Scientist: The target is an SMI1/KNR4 family protein from Paenibacillus.

Target sequence: MSEFSESYHLVGKDRREGIALLTRAGLSGYVYPAINDWITLLPSGPIYTQNEELIANNHGMLLYYAYAEDHGWSFSLYEGDKLICRYDCSWDEEIVHDVSELHAERLLAFINSRPGRQQDVTDEQLMKALSITDFEELFEQVPAYQFAQWLGLTHYEWQSHDYIERDFEESLDYITDSGVVKV

Starting binder sequence: RRFYDRLRNPEYLEELREFAEENGADPEFIDMLDKILSGEADDETIREYFRKNKKSVIQELHPFYLSLPRRRR

Predicted structure:
């Protein structure tokens, strides 16, 4: 069956920043320990809908990331409540890329500012990932995963509030080992 | 394309339709699934429905995917 992943990632070194954001927004959800200066947040709410309360209460750099294997993928980068970069790709029928709010120069600067990066991502690499038109290449390359890896995200694959809530209630070992907390 | 390939699989659609009914999904979504299964809806009608309702359709599909065994790569 197909993956439905949806997650938020706050730039920060301390999970307490993610907990504070959820609390300010009046949201329940899950917060992972910081890894690679990323704090993953999984607020409750309707899936495939960006959480307006979360964004309105954001004080830092916040990334929305979604990957729906049967439908497309997207991301939005916010500085506070201000949209900086947005990308949407859909493949319900043809592969359609929406780069109208991508702002590639700003996005590359952000990607290449991430800690631990050995080599810069080039404009050519970025635009190749965001312009695939062949279905076989699309699912072999998986640009959604490549993008997440470029940023140094950890908790993005098969990841959503509802996946974690189900597994958290069952106290599965990987949940316990992850250090994720419920807010 | 992959999504529409799944819609052409009657076994998949029957499982999805049964799940949707049991879980109180939007009646319009169930009605569209019934029209696809019966052959009443043509391709253009199906595509227009799913284009117009993409967000709500994904929201209806997600519980179905959660009900299935976890897939590994």
């Amino acid at each position: 069956m197909s993956e439905f992943s949806e997650s938020y990632h706050l730039v920060g070194k301390d999970r307490r920043e993610g907990i504070a954001l959820l609390t300010r927004a009046g949201l329940s959800g899950y917060v992972y320990p910081a890894i690679n200066d990323w704090i993953t947040l999984l607020p409750s709410g309707p899936i495939y809908t960006q959480n307006e309360e979360l964004i309105a209460n954001n004080h830092g750099m916040l990334l929305y990331y979604a990957y729906a294997e049967d439908h497309g993928w997207s991301f939005s980068l916010y500085e506070g409540d201000k949209l900086i970069c947005r990308y949407d790709c859909s493949w319900d029928e043809e592969i359609v890329h929406d780069v109208s709010e991508l702002h590639a120069e700003r996005l590359l600067a952000f990607i290449n500012s991430r800690p631990g990066r050995q080599q810069d991502v080039t404009d050519e690499q970025l635009m190749k990932a965001l312009s695939i038109t062949d279905f076989e290449e699309l699912f072999e390359q998986v640009p959604a995963y490549q993008f997440a890896q470029w940023l140094g995200l950890t908790h993005y694959e098969w990841q959503s509030h509802d996946y974690i809530e189900r597994d958290f209630e069952e106290s599965l070992d990987y949940i316990t080992d992850s250090g994720v907390v419920k807010v | 394309r992959r999504f529409y390939d799944r819609l052409r699989n009657p076994e998949y659609l029957e499982e999805l339709r049964e799940f949707a009914e049991e879980n109180g999904a939007d009646p319009e979504f169930i009605d569209m699934l019934d029209k696809i299964l019966s052959g009443e809806a043509d391709d253009e009608t199906i595509r227009e429905y799913f284009r117009k309702n993409k967000k709500s359709v994904i929201q209806e599909l997600h519980p179905f995917y959660l009900s299935l065994p976890r897939r590994r790569r």

Colleague: Every structure and every effect on binding here is a computed prediction, not a measurement.

Scientist: The first round changes the binder's Phe3 to Arg. Phe3, in the first helix, rests against the target's His71. Does affinity improve?

Colleague: No, predicted affinity drops, and the starting design remains the incumbent. The variant has no reliable placement on the target. Perhaps a charged side chain is a poor substitute for a nonpolar one beside His71.

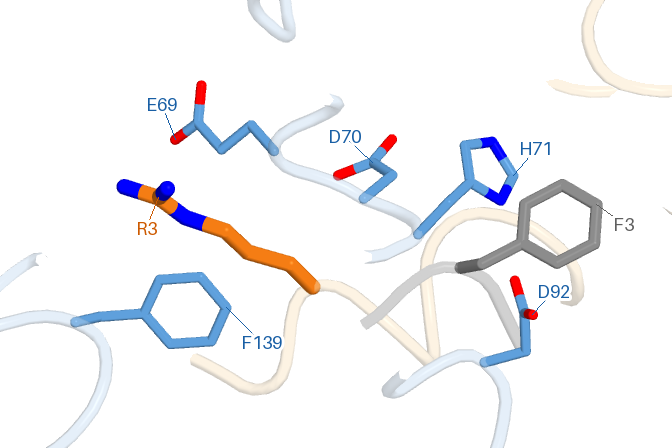
Phe3 to Arg, overlaid on the earlier pose near the target's Asp70, His71 and Asp92, with the old side chain gray, the new one orange and target residues blue. Only one of the repeated predictions is pictured each time, with dashes for its possible hydrogen bonds; the text goes by what most predictions agree on, which may be fewer bonds.

Scientist: In the binder's fourth helix, Lys54 touches the target's Tyr48, forms a salt bridge with Asp92 and hydrogen-bonds to the His71 backbone. Is binding gained or reduced with Lys54 to Arg?

Colleague: Gained, by a large predicted margin, making this the incumbent. Arginine loses Tyr48 but keeps both polar links, and its broad guanidinium group may bridge them better. The binder's Arg2 also takes over from Arg1 against the target's Phe135.

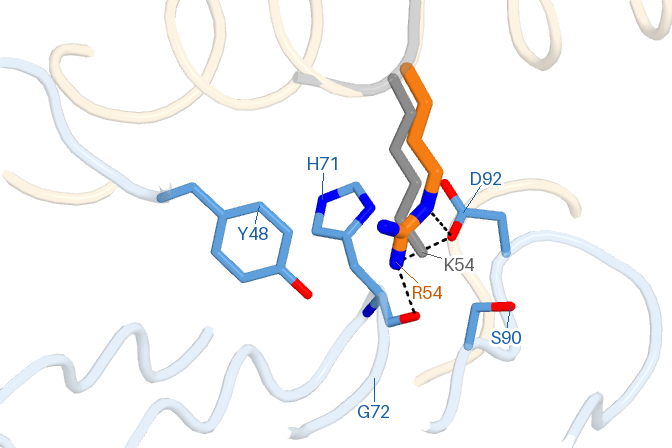
Lys54 to Arg, with the target's Tyr48, His71 and Asp92.

Scientist: Arg47, in the same helix, forms a salt bridge with the target's Glu93. Rate Arg47 to His: helps, hurts or neutral?

Colleague: It hurts in the prediction, so Arg47 stays. Histidine still touches Glu93 and hydrogen-bonds to it, but being shorter and mostly uncharged, it probably cannot replace the ion pair.

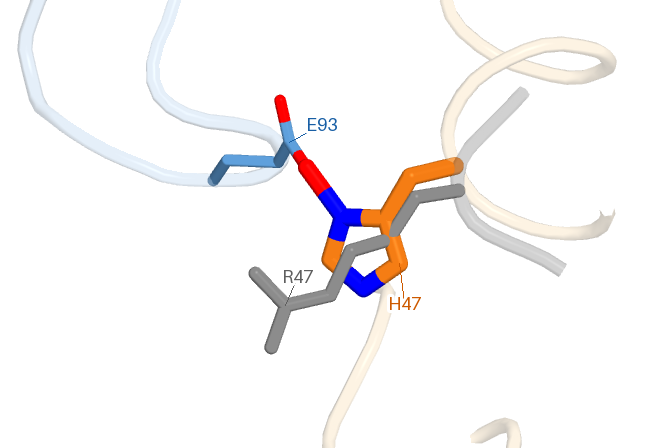
Arg47 to His, beside the target's Glu93.

Scientist: Next come Arg2 to Val and Ile58 to Val. Arg2, in the opening loop, lies against the target's Asp92, Glu93 and Phe135 and bonds to the Glu93 backbone. Helical Ile58 contacts the target's Phe4, Tyr48 and His71. Does affinity improve?

Colleague: No, computed affinity falls sharply, and neither is kept. Val2 touches Glu93, Phe135 and Phe139 without the hydrogen bond. Val58 keeps the same neighbours but may fill the space less well. Either mutation could be responsible.

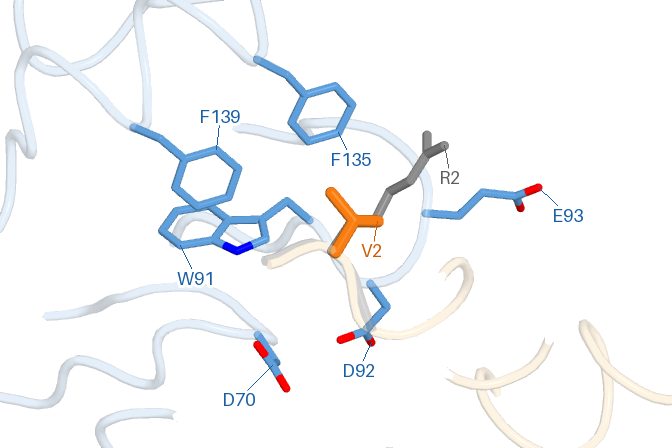
Arg2 to Val, with the target's Asp92, Glu93, Phe135 and Phe139.

Scientist: At those same sites, is binding gained or reduced with Arg2 to Phe and Ile58 to Ala?

Colleague: Greatly reduced, as modelled, and the incumbent stands. No dependable pose emerges. Alanine could leave a gap among the target's aromatic rings, but I can't separate that from the loop mutation.

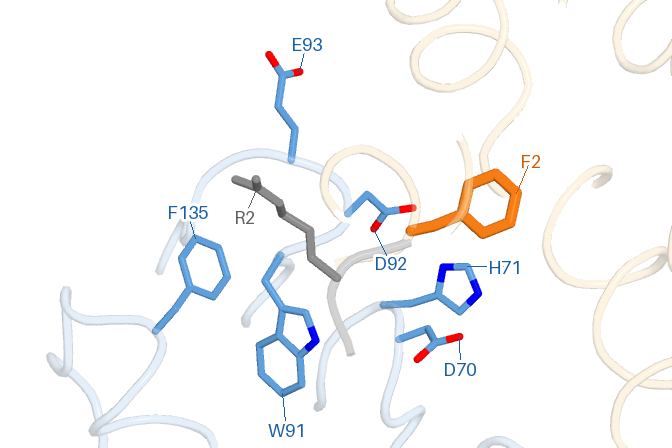
Arg2 to Phe, overlaid on the earlier pose near the target's Asp92, Glu93 and Phe135.

Scientist: Now rate Arg2 to Lys with Arg70 to Glu. Arg70, in the binder's tail, touches the target's Trp158 and pairs with Asp167, though it sits near the like-charged Arg166.

Colleague: The pair is predicted to hurt badly and is dropped. Again the binder's position is uncertain. Glutamate might repel Asp167, although Lys2 could also contribute.

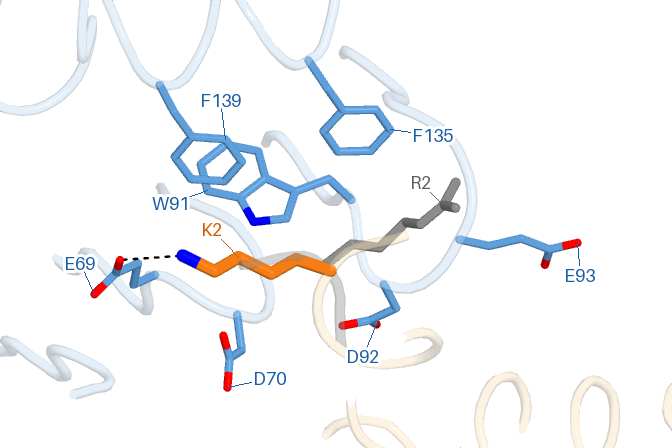
Arg2 to Lys, with the target's Asp92, Glu93 and Phe135.

Scientist: Leu68, also in the tail, leans on the target's Met1. Does Leu68 to Val improve affinity?

Colleague: No, predicted affinity is steady, so Leu68 stays. Valine still reaches Met1, suggesting a smaller nonpolar group suffices. The binder's Arg71 loses its salt bridge to the target's Glu69 at no evident cost.

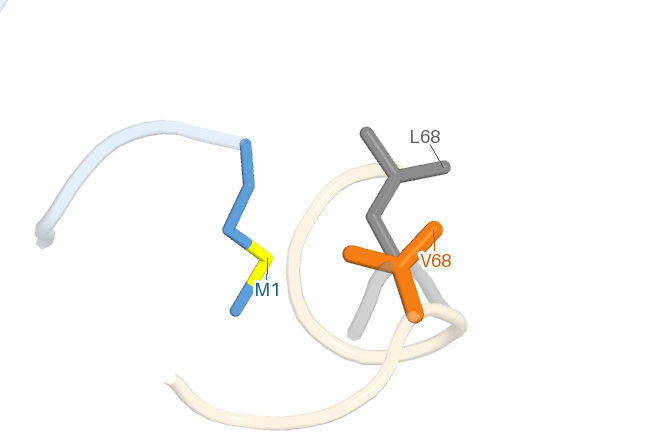
Leu68 to Val, beside the target's Met1.

Scientist: In the fourth helix, Lys55 only grazes the target's Tyr48 and Thr49, and Glu60 has no lasting contact. Is binding gained or reduced with Lys55 to Leu and Glu60 to Asn?

Colleague: The computed gain is large, and both join the incumbent. Leu55 settles against Tyr48, plausibly giving the ring a better nonpolar partner. Asn60 makes no stable contact, but removing an acid could help near this acidic target, so the credit can't be divided. The binder's Arg1 also returns to the target's Phe135 and bonds to the Trp91 and Asp92 backbone.

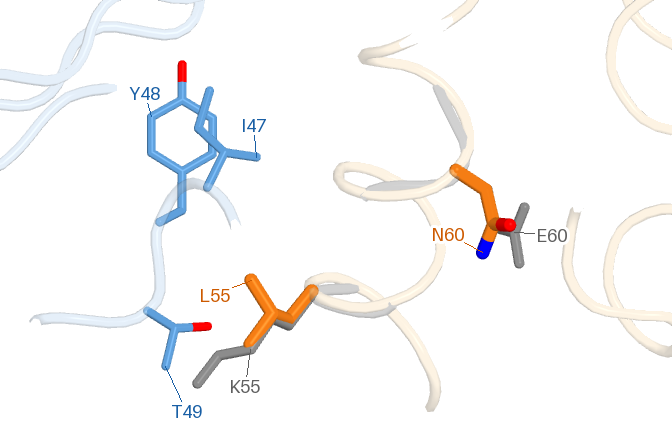
Lys55 to Leu and Glu60 to Asn, with the target's Ile47, Tyr48 and Thr49.

Scientist: Rate Arg54 to Lys with Asn60 to Glu. Arg54 links the target's Asp92 and His71 backbone, while Asn60 has no regular partner.

Colleague: That hurts greatly in the prediction, and both are discarded. Lys54 keeps the salt bridge but loses the backbone hydrogen bond, and Glu60 still has no partner. This fits the earlier preference for arginine, though the restored acid may matter too.

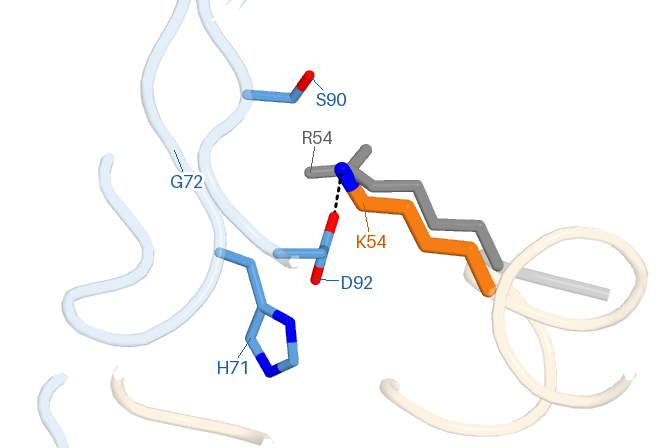
Arg54 to Lys, with the target's His71, Gly72, Ser90 and Asp92.

Scientist: The binder's Phe3 sits on the target's His71, and its tail residue Arg71 on the target's Trp158. Do Phe3 to Ile and Arg71 to Asn improve affinity?

Colleague: No, modelled affinity drops, and the incumbent holds. Ile3 touches Asp70, His71 and Asp92 and makes a backbone hydrogen bond with Asp70, while Asn71 hardly reaches Trp158. Leaving that ring less covered may be the cost, but neither mutation is tested alone.

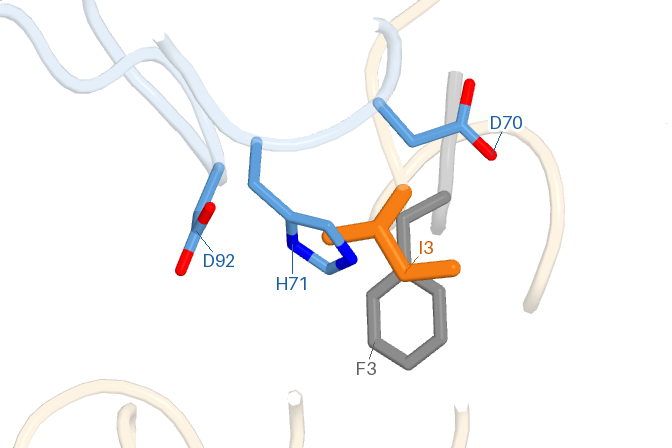
Phe3 to Ile, with the target's Asp70, His71 and Asp92.

Scientist: Phe50, in the fourth helix, has no persistent contact with the target. Is binding gained or reduced with Phe50 to Leu?

Colleague: Neither; predicted binding is about unchanged, and Phe50 stays. Leucine reaches the target's Asp92, but a nonpolar group probably gains little from an acidic neighbour.

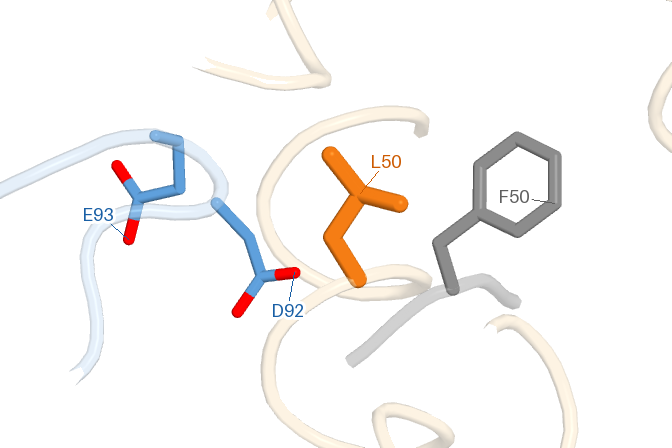
Phe50 to Leu, near the target's Asp92 and Glu93.

Scientist: Rate Tyr65 to Phe with Leu66 to Val, at the end of that helix. Tyr65 covers the target's Met1, Ser2 and Phe4. Leu66 meets Asp162, Tyr163 and Arg166, and its backbone hydrogen-bonds to Arg166.

Colleague: They are computed to hurt severely, so neither is kept. Both replacements retain those contacts, which leaves the loss unexplained. Valine's poor fit in helices or the missing tyrosine hydroxyl might matter.

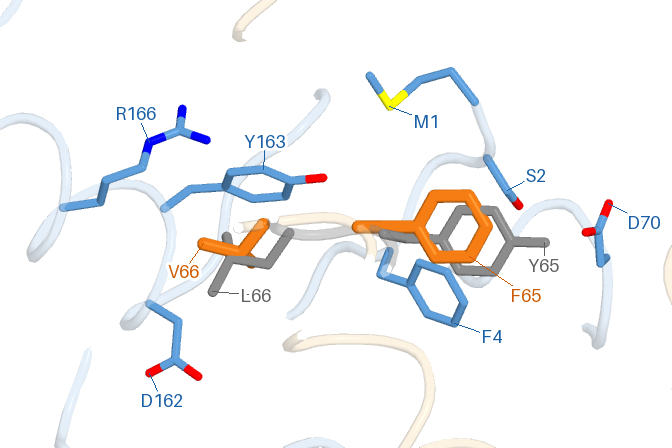
Tyr65 to Phe and Leu66 to Val, with the target's Met1, Phe4, Asp162, Tyr163 and Arg166.

Scientist: In the incumbent, Arg1 touches the target's Phe135 and bonds to the Trp91 and Asp92 backbone. Arg2 pairs with Glu69 and touches Phe139. Do Arg1 to Met and Arg2 to Asn improve affinity?

Colleague: No, expected affinity holds steady, and both arginines remain. The binder's Met1 makes only glancing contact, but Asn2 hydrogen-bonds to the backbone of Trp91, Asp92 and Glu93 and meets Phe135. It seems to take over Arg1's role, so positive charge looks dispensable here.

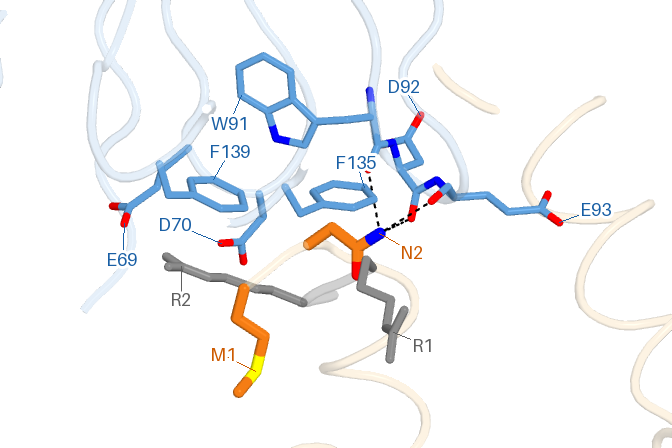
Arg1 to Met and Arg2 to Asn, with the target's Trp91, Asp92, Glu93 and Phe135.

Scientist: His62, in the fourth helix, lies against the target's Phe4 and Ile47 and hydrogen-bonds to Asp162. The binder's Arg71 rests on the target's Trp158. Is binding gained or reduced with His62 to Tyr and Arg71 to Pro?

Colleague: Gained, in the prediction, and this becomes the incumbent. Tyr62 keeps those contacts and adds a hydrogen bond to the target's Ser160. Pro71 touches the target's Met1 as well as Trp158, and the binder's Arg70 gains a bond to the Trp158 backbone. Tyrosine's reach and a stiffer tail could each contribute.

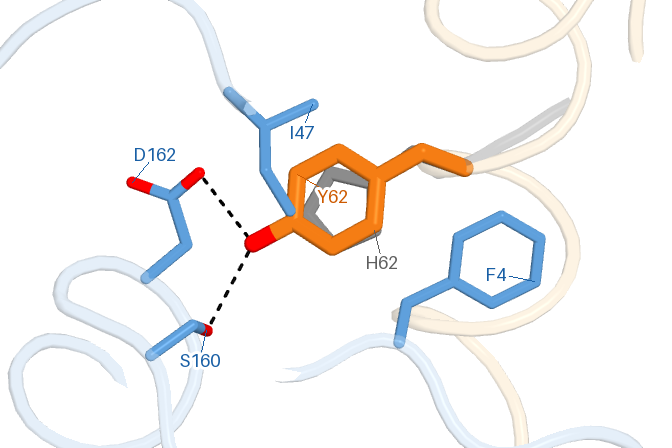
His62 to Tyr, with the target's Phe4, Ile47, Ser160 and Asp162.

Scientist: The binder's Phe3 still contacts the target's His71. Rate Phe3 to Leu.

Colleague: Neutral, as modelled, so Phe3 stays. Leucine touches His71 and Asp92 and makes backbone hydrogen bonds with Asp70 and Asp92, while the binder's Arg51 loses its salt bridge to the target's Glu93. Those changes may cancel, and an aromatic ring seems unnecessary.

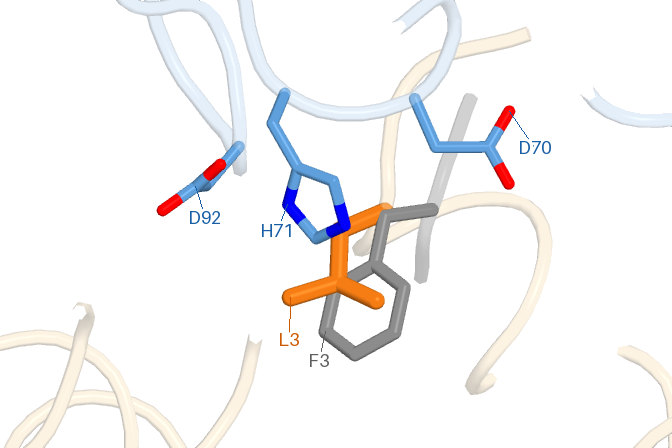
Phe3 to Leu, with the target's Asp70, His71 and Asp92.

Scientist: Which design comes out best?

Colleague: The one carrying Lys54 to Arg, Lys55 to Leu, Glu60 to Asn, His62 to Tyr and Arg71 to Pro. It has a confidently modelled interface and is predicted to bind far better than the start.

Final binder sequence: RRFYDRLRNPEYLEELREFAEENGADPEFIDMLDKILSGEADDETIREYFRKNRLSVIQNLYPFYLSLPRPRR

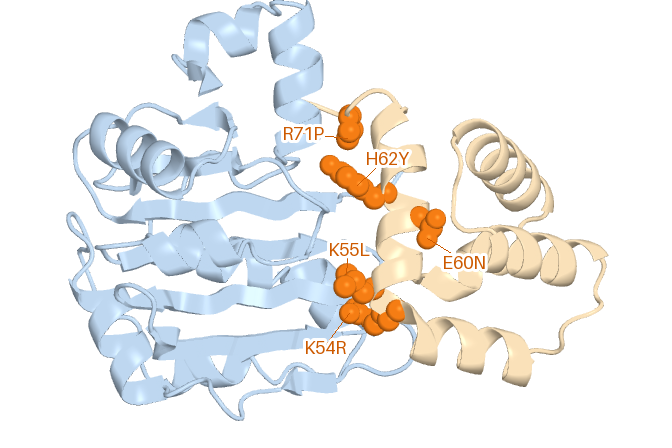
The whole final complex, with the target pale blue, the binder pale orange and side chains that differ from the start as orange spheres.

Scientist: What does this target want from a binder?

Colleague: The predictions favor arginines facing its acidic residues. The clearest cases are binder positions 54, bridging the target's Asp92 and His71 backbone, and 47, pairing with Glu93. The binder's Arg6, Arg51 and Arg70 likewise meet the target's Asp70, Glu93 and Asp167.

They also favor nonpolar cover for the target's rings: Phe or Leu at binder position 3 against His71, Leu55 on Tyr48, and Ile58 among Phe4, Tyr48 and His71. The binder's Tyr62 combines packing with hydrogen bonds to Ser160 and Asp162, and its Pro71 covers Trp158. Support for 55, 58, 62 and 71 comes from paired mutations, as does that for Asn60, Tyr65 and Leu66.

The predictions argue against arginine at binder position 3 and histidine at 47 or lysine at 54. More tentatively, avoid shrinking 58, placing an acid at 60 or 70, or combining Phe65 with Val66. Positions 50 and 68 tolerate smaller nonpolar residues, while the opening loop accepts Met1 with Asn2, so extra contacts there need not mean stronger predicted binding.